Fitting a minibinder to a Clostridium DUF5348 protein

How does a small helical protein cover a surface where oily and polar groups sit side by side? This site on a DUF5348 domain-containing protein from Clostridium offers Tyr12, Leu20, Met23, Leu25 and Trp26 for burial, interspersed with Asn13 and the acidic Glu15, Asp24, Glu67 and Glu70. Covering the first group means taking water from the second, which then needs new partners.

Target sequence: MSKRTGILGYNYNNERYSILNAMDLWEDSGLHCGEVLEVFIDGKWIADRIEIGKGEWYLIYSKLHGEQLEGLRIRF

Starting binder, 70 residues: SERARRLVREVFPPELIELVRGLVREMLRTLSEDEVRVALVREYGPKDDLKPRHLFIAFVEMAIAEALRQ

Predicted complex (target, then binder):
């Protein structure tokens, strides 16, 4: 069972960060608070968790937030 | 969403908006929703800026929904 990769992007129609596949199609209806994923940062994959707090989406371990999430490569 | 509709009008020229709406209606005659989304984002979507590009994806999705409601 291999992990799939995608791009983290803001879906303006449902107002959630979601995963875009290689064809720029949304993989789901929006990520939920507490979901675990891997993020490709500085040449390596880092385990992280996405959260929402005080109107802002953020990644717990990498400490990226809001617009910084746009375009991050992720595995799920 | 009403917020997304406002943002689309602020970011994209009206002629591009109308062109894409017309293409969606025509393309849906022979292509699936996914095929239309992929094709239009590839051909007309902003390439250098992720926020406008992801807004354009949302716009194409809205245009498809509008065409199907006819």
């Amino acid at each position: 069972m291999s992990k799939r990769t995608g791009i983290l992007g803001y879906n303006y129609n449902n107002e959630r960060y979601s995963i875009l596949n290689a064809m720029d199609l949304w993989e789901d209806s929006g990520l939920h608070c507490g979901e675990v994923l891997e993020v490709f940062i500085d040449g390596k994959w880092i385990a992280d968790r996405i959260e929402i707090g005080k109107g802002e989406w953020y990644l717990i371990y990498s400490k990226l937030h809001g617009e910084q999430l746009e375009g991050l490569r992720i595995r799920f | 969403s009403e917020r997304a509709r406002r943002l689309v009008r602020e970011v994209f020229p009206p002629e591009l908006i109308e062109l894409v709406r017309g293409l969606v209606r025509e393309m849906l005659r022979t292509l699936s929703e996914d095929e239309v989304r992929v094709a239009l984002v590839r051909e007309y979507g902003p390439k250098d800026d992720l926020k406008p590009r992801h807004l354009f994806i949302a716009f194409v999705e809205m245009a498809i929904a509008e065409a199907l409601r006819q």

The binder's first helix lies by target Tyr12, its third by Leu25, and its fourth runs across the site. Each mutant is compared with the parent sequence, the best design up to that point. All structures and effects here come from a prediction model, and real binding may differ.

1. Binder Ser1 goes to Arg, Arg3 to Ile, Arg37 to Asn and Leu55 to Asp. Ser1 grazes the target, Arg3 pairs with its Glu15, Arg37 lies against its Leu25, and Leu55 against its Tyr12. The modelled interface deteriorates sharply, leaving no reliable placement for the binder. Removing a salt bridge and putting a charge against an aromatic ring are both plausible costs, but the mutations cannot be judged separately.

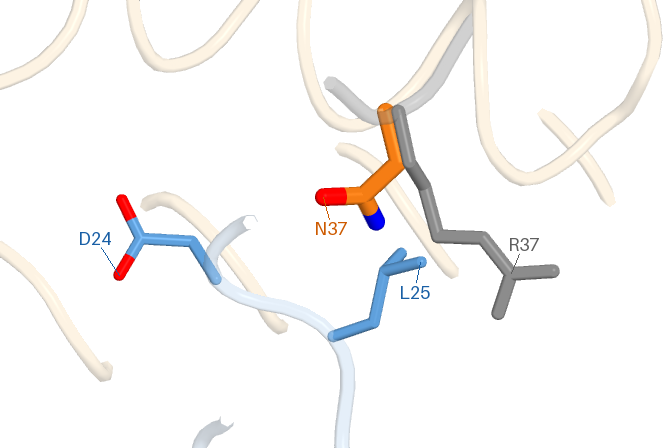
Arg37 to Asn, overlaid on the parent's pose near target Asp24 and Leu25, with the old side chain gray, the new one orange and target residues blue. Each close-up shows one of several predicted models, with close polar atoms joined by dashes; only those that persist from model to model count as bonds in the text.

2. Binder Ala58 becomes Tyr and Met62 becomes Lys. Ala58 sits against target Tyr12 and hydrogen bonds through its backbone to Asn13, which Met62 only brushes. Computed binding goes down, and the pose becomes uncertain. A tyrosine may be too large for a spot so close to the target, though the lysine could also contribute.

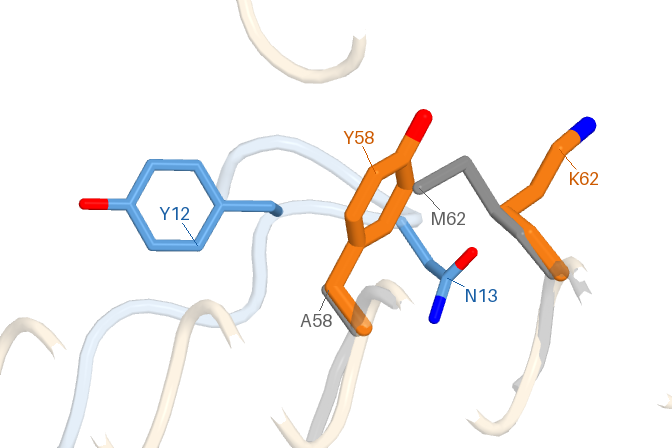
Ala58 to Tyr and Met62 to Lys, beside target Tyr12 and Asn13.

3. The binder takes Val41 to Arg, Lys51 to Asn, Arg53 to Asn and Met62 to Asp. Lys51 and Arg53 form salt bridges with target Glu67 and Asp24, while Val41 and Met62 lightly touch Asp24 and Asn13. The combination is predicted to be severely damaging. No dependable pose emerges, perhaps because short, neutral asparagines cannot replace the charges that meet this acidic surface.

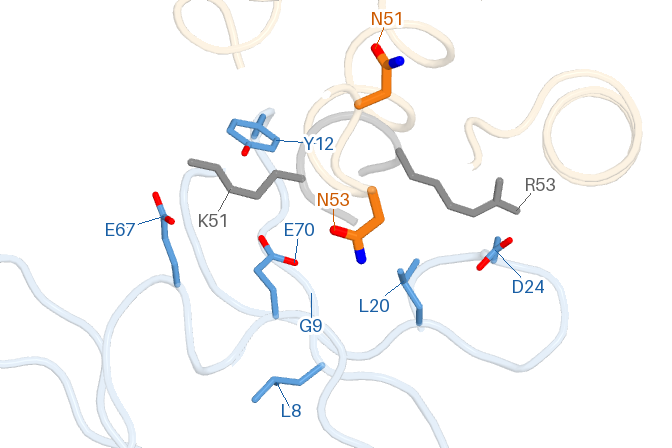
Arg53 to Asn and Lys51 to Asn, overlaid on the parent's pose, with target residues including Asp24, Glu67 and Glu70.

4. Pro52, in the binder's fourth helix and without steady target contact, changes to Glu. The modelled interface improves, and this becomes the parent sequence. Glu52 makes no lasting contact either, so the gain seems indirect. Replacing proline restores a backbone NH and may let the helix present its neighbouring side chains better.

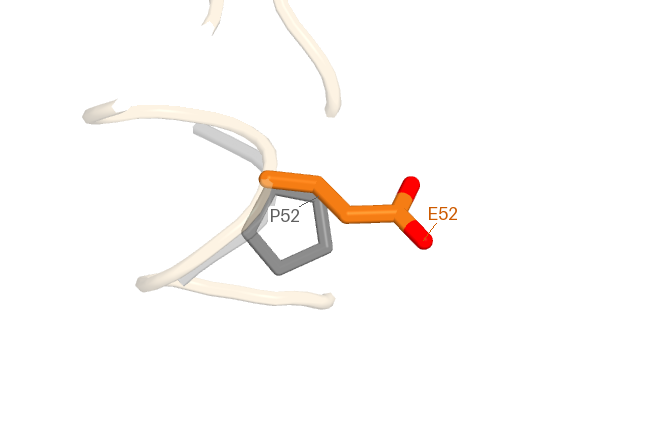
Pro52 to Glu, with no target residue close enough to draw.

5. Binder Arg37, which rests on target Leu25, becomes His, and Arg42, which has no regular target partner, becomes Ala. Computed binding drops steeply. The model cannot place this mutant with confidence, and either the altered Leu25 contact or an effect on the binder's own helix could be responsible.

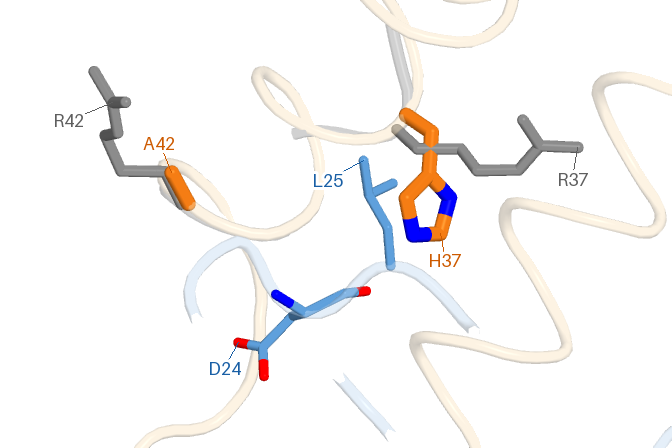
Arg37 to His and Arg42 to Ala, overlaid on the parent's pose near target Asp24 and Leu25.

6. Arg37 to His now comes alone, replacing the binder's long side chain against target Leu25. It is predicted to be highly damaging, again without a trustworthy pose. The Arg42 mutation is therefore not needed for such a loss. In this parent, histidine may be a poor substitute for arginine's reach and charge.

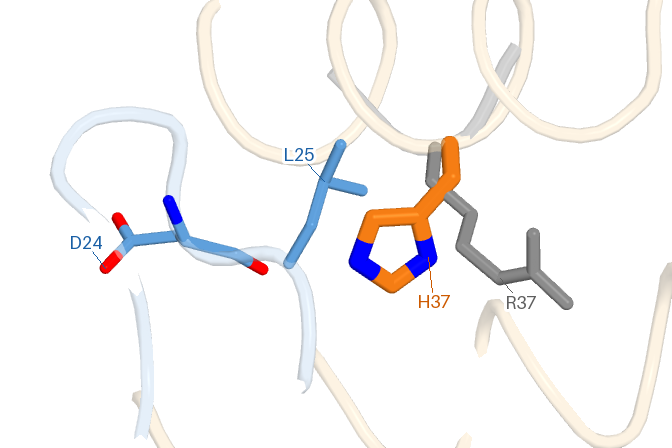
Arg37 to His, overlaid on the parent's pose beside target Asp24 and Leu25.

7. Binder Asp49 goes to Ser in a loop, and Phe59 to Leu in the fourth helix. Neither original residue consistently touches the target. The pair is predicted to be advantageous and joins Glu52 in the parent sequence. The replacements also stay off the interface, so contacts do not explain the gain. Less negative charge near an acidic target, or better packing within the binder, might.

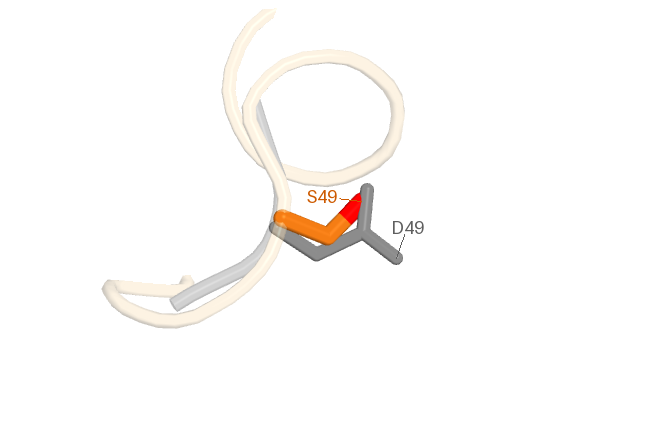
Asp49 to Ser, with no target residue within drawing range.

8. Leu31, a binder loop residue without a steady target contact, changes to Glu. Computed binding stays about level, and the parent is kept. Glu31 finds no partner on the target, and its charge probably remains in water.

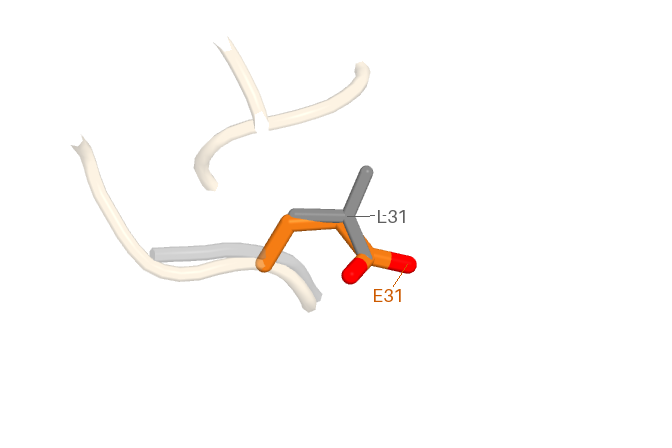
Leu31 to Glu, with no target residue near enough to show.

9. Binder Ser1 becomes Phe and Glu61 becomes Thr. In the current parent, Ser1 hydrogen bonds to target Glu15, and Glu61 to Asn13 and Trp26. The modelled interface deteriorates badly. Both new residues simply rest against Asn13, and the backbone bond from binder Ala58 to Asn13 disappears too. Nonspecific contact appears to be a poor exchange for these hydrogen bonds.

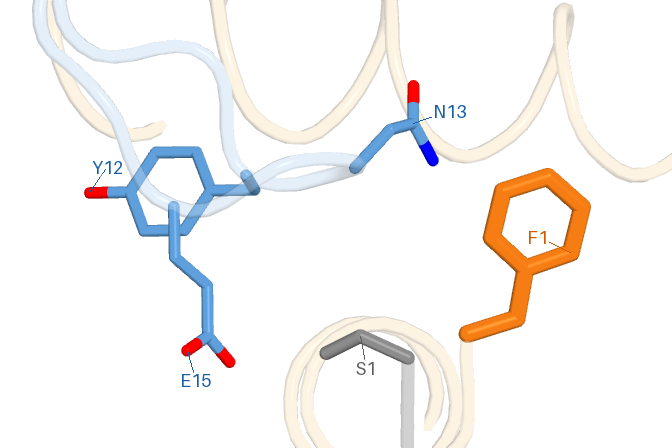
Ser1 to Phe, with target Tyr12, Asn13 and Glu15.

10. Binder Glu61 alone changes to Leu, replacing the carboxylate that bonds to target Asn13 and Trp26. Computed binding falls a long way. Leu61 touches Asn13 but cannot accept hydrogen bonds from its amide or from the tryptophan's indole NH. The Ala58 backbone bond is lost again, suggesting that Glu61 helps hold this whole stretch of helix in position.

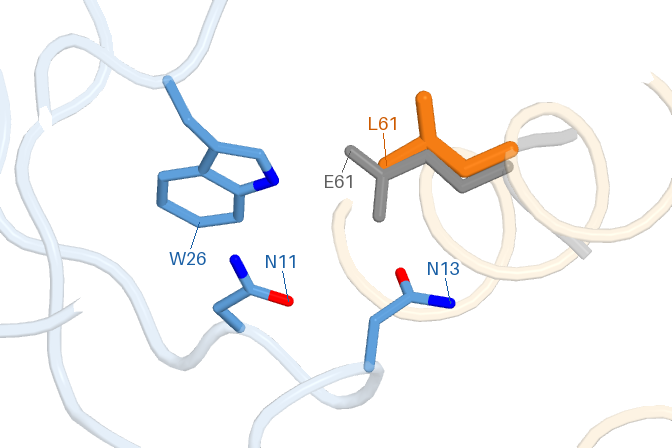
Glu61 to Leu, facing target Asn11, Asn13 and Trp26.

11. Ser1, the binder's hydrogen bond partner for target Glu15, goes to Asn. The mutation is predicted to be tolerated, with no clear gain, so the parent stands. Asn1 bonds instead to the backbone of target Tyr12 and Asn13 and lies against Asn13, while binder His54 gains packing with Glu70. The chain end seems able to swap one polar arrangement for another.

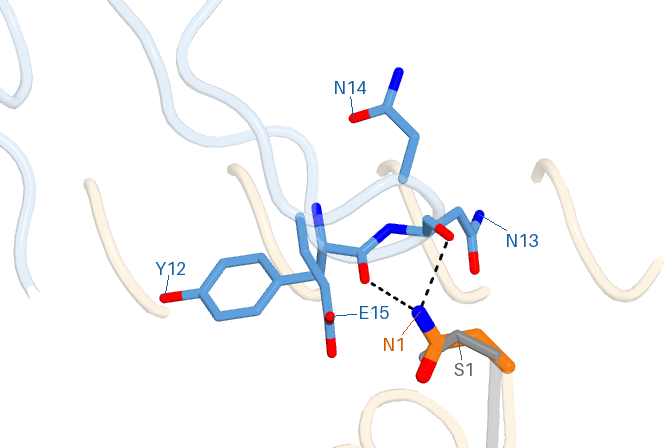
Ser1 to Asn, beside target Tyr12, Asn13, Asn14 and Glu15.

12. This mutant combines binder Leu7 to Phe, Leu50 to Ile, Leu55 to Met and Glu61 to Met. Leu7 and Leu55 contact target Tyr12, Leu50 skims Glu70 and Gly71, and Glu61 bonds to Asn13 and Trp26. The set is predicted to be very damaging, and the binder has no convincing pose. Losing the carboxylate could be enough, as with Leu61, though reshaping the surface around Tyr12 may add to the cost.

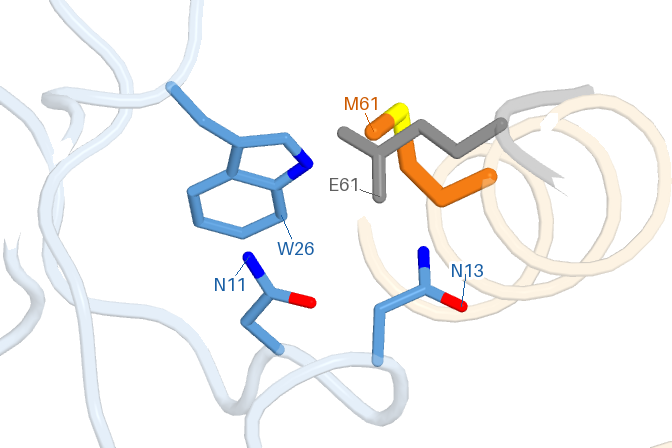
Glu61 to Met, near target Asn11, Asn13 and Trp26.

13. Binder Glu52 returns to Pro and Leu59 to Phe, at positions with no sustained target contact. Computed binding goes down. Both remain off the interface, although binder Lys51 gains contact with target Glu70, and Ile57 with Asp24. Added contacts evidently need not mean a better design. The loss fits the earlier benefit of removing Pro52, but leaves the role of position 59 unresolved.

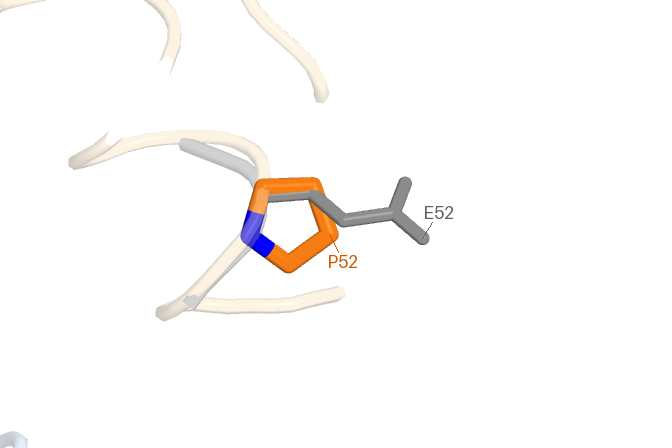
Glu52 to Pro, with no target residue close enough to appear.

14. Binder Leu55, against target Tyr12, becomes Ile, and Glu61, bonded to Asn13 and Trp26, becomes Gln. The modelled interface deteriorates greatly. Ile55 still meets Tyr12 and Gln61 keeps the Trp26 bond, but both Gln61 and the Ala58 backbone fail to bond to Asn13. A carboxylate accepts hydrogen bonds on both oxygens, whereas an amide has only one oxygen to offer. That may be the difference, although Ile55 could share the blame.

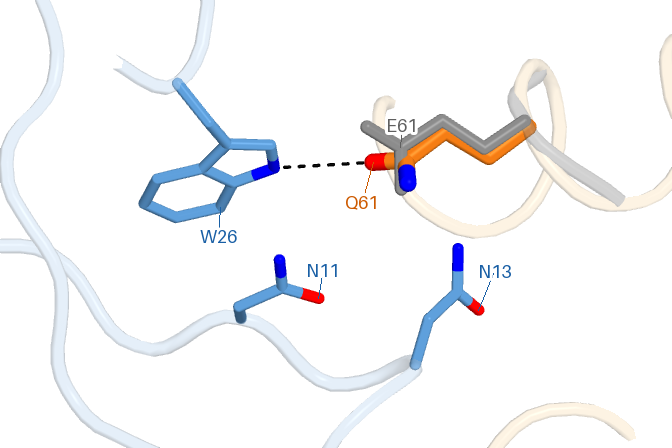
Glu61 to Gln, with target Asn11, Asn13 and Trp26.

15. Binder Arg3, by now only in glancing contact with target Glu15, changes to Lys. Computed binding hardly moves, and the parent is retained. Lys3 touches Glu15 just as lightly, so either positive side chain seems adequate at this edge.

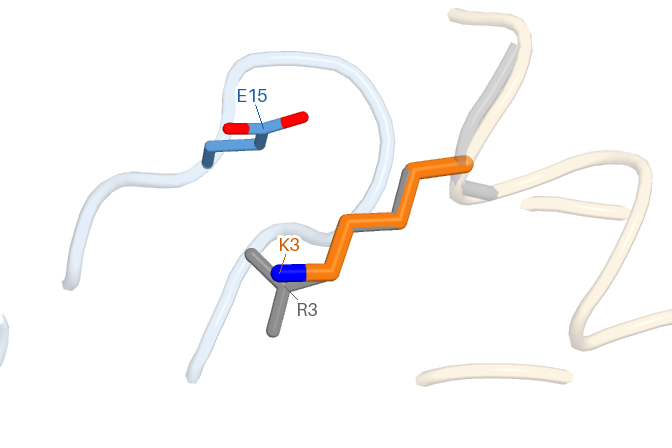
Arg3 to Lys, near target Glu15.

16. The binder takes Ser1 to Thr, Ala4 to Glu, Leu7 to Phe and Leu50 to Asn. Ser1 bonds to target Glu15, Ala4 and Leu7 lie against Tyr12, and Leu50 brushes Glu70 and Gly71. Together these are predicted to be strongly damaging, with no reliable binding geometry. Glu4 and Phe7 may crowd Tyr12, but neither is tested alone.

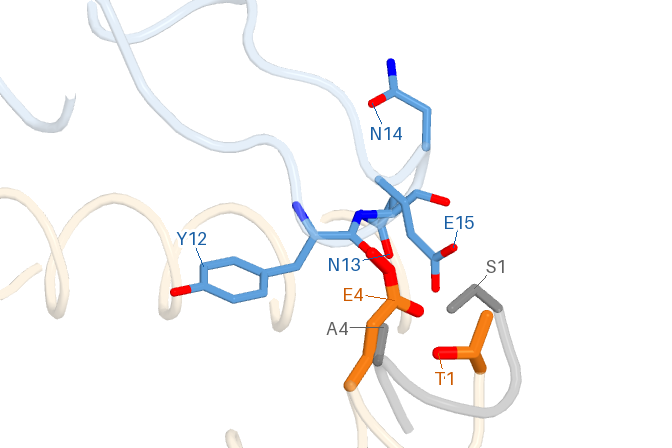
Ala4 to Glu and Ser1 to Thr, beside target Tyr12, Asn13, Asn14 and Glu15.

17. Binder Leu55, which sits against target Tyr12, goes to Trp. Computed binding plunges, and the model no longer settles on a pose. Tryptophan is also hydrophobic, so shape is the likely problem: its rigid double ring may not fit the space that leucine fills.

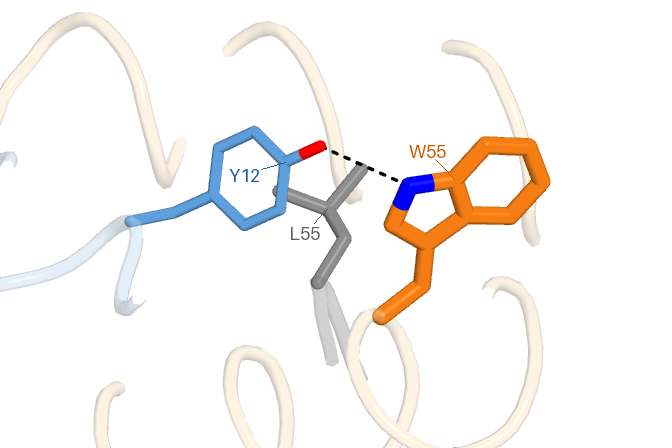
Leu55 to Trp, next to target Tyr12.

18. Binder Ser32 becomes Thr, Arg37 becomes His, Lys51 becomes Arg and Met62 becomes Gln. Ser32 has no steady target contact, Arg37 rests on Leu25, Lys51 forms a salt bridge with Glu67, and Met62 grazes Asn13. The modelled interface improves, making this the new parent sequence. His37 keeps the Leu25 contact and bonds to the backbone of target Asp24, Gln62 bonds to Asn13, and binder Ile57 gains contact with Trp26. Arg51 touches Glu67 without the salt bridge, and Thr32 stays clear. The new hydrogen bonds may explain the gain, but no mutation can take sole credit. His37 was predicted to be highly damaging alone in an earlier parent, so its effect apparently depends on the surrounding sequence.

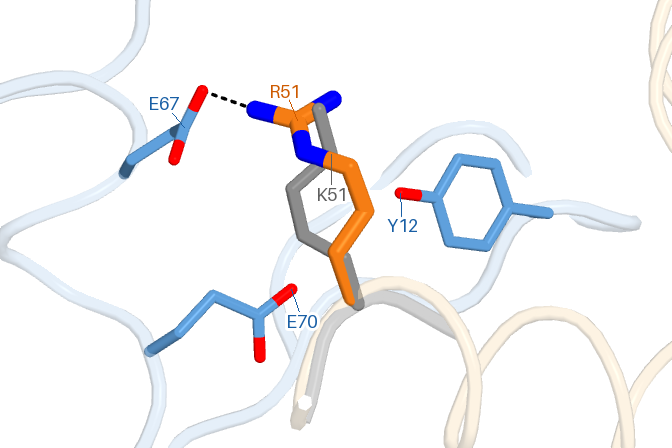
Lys51 to Arg, with target Tyr12, Glu67 and Glu70.

Mutant 18 is the best design overall, with a confidently modelled interface and predicted binding far above that of the start. It carries Thr32, His37, Ser49, Arg51, Glu52, Leu59 and Gln62.

Final binder: SERARRLVREVFPPELIELVRGLVREMLRTLTEDEVHVALVREYGPKDSLRERHLFIALVEQAIAEALRQ

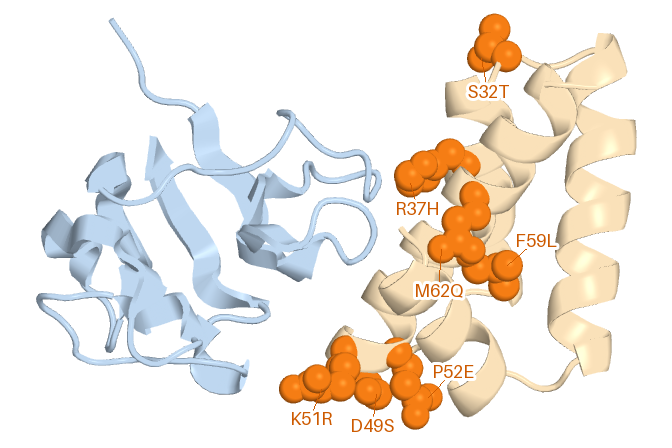
The final complex, with the target pale blue, the binder pale orange and side chains that differ from the start shown as orange spheres.

What does this target want? The predictions favor a carboxylate at binder position 61, accepting hydrogen bonds from target Asn13 and Trp26. Every mutant that replaces it fares far worse. Nearby, they favor a small Ala58 whose backbone reaches Asn13, and a polar Gln62 suits the same target residue. Around target Tyr12, they favor the compact, nonpolar Ala4, Leu7 and Leu55. Tryptophan at 55 is one to avoid, and added bulk or charge elsewhere around that ring is suspect, though seen only in combinations.

The favored design also covers target Met23 and Leu25 with its third helix, using Asp34, His37 and Val38, with position 37 sensitive to context. His54 and Ile57 cover Leu20, while Arg53, Arg51 and His54 meet the acidic Asp24, Glu67 and Glu70, respectively. Binder positions 1, 3 and 31 accept the polar substitutions tried there singly. Away from the interface, the predictions favor Glu over Pro at 52, and Ser49 together with Leu59.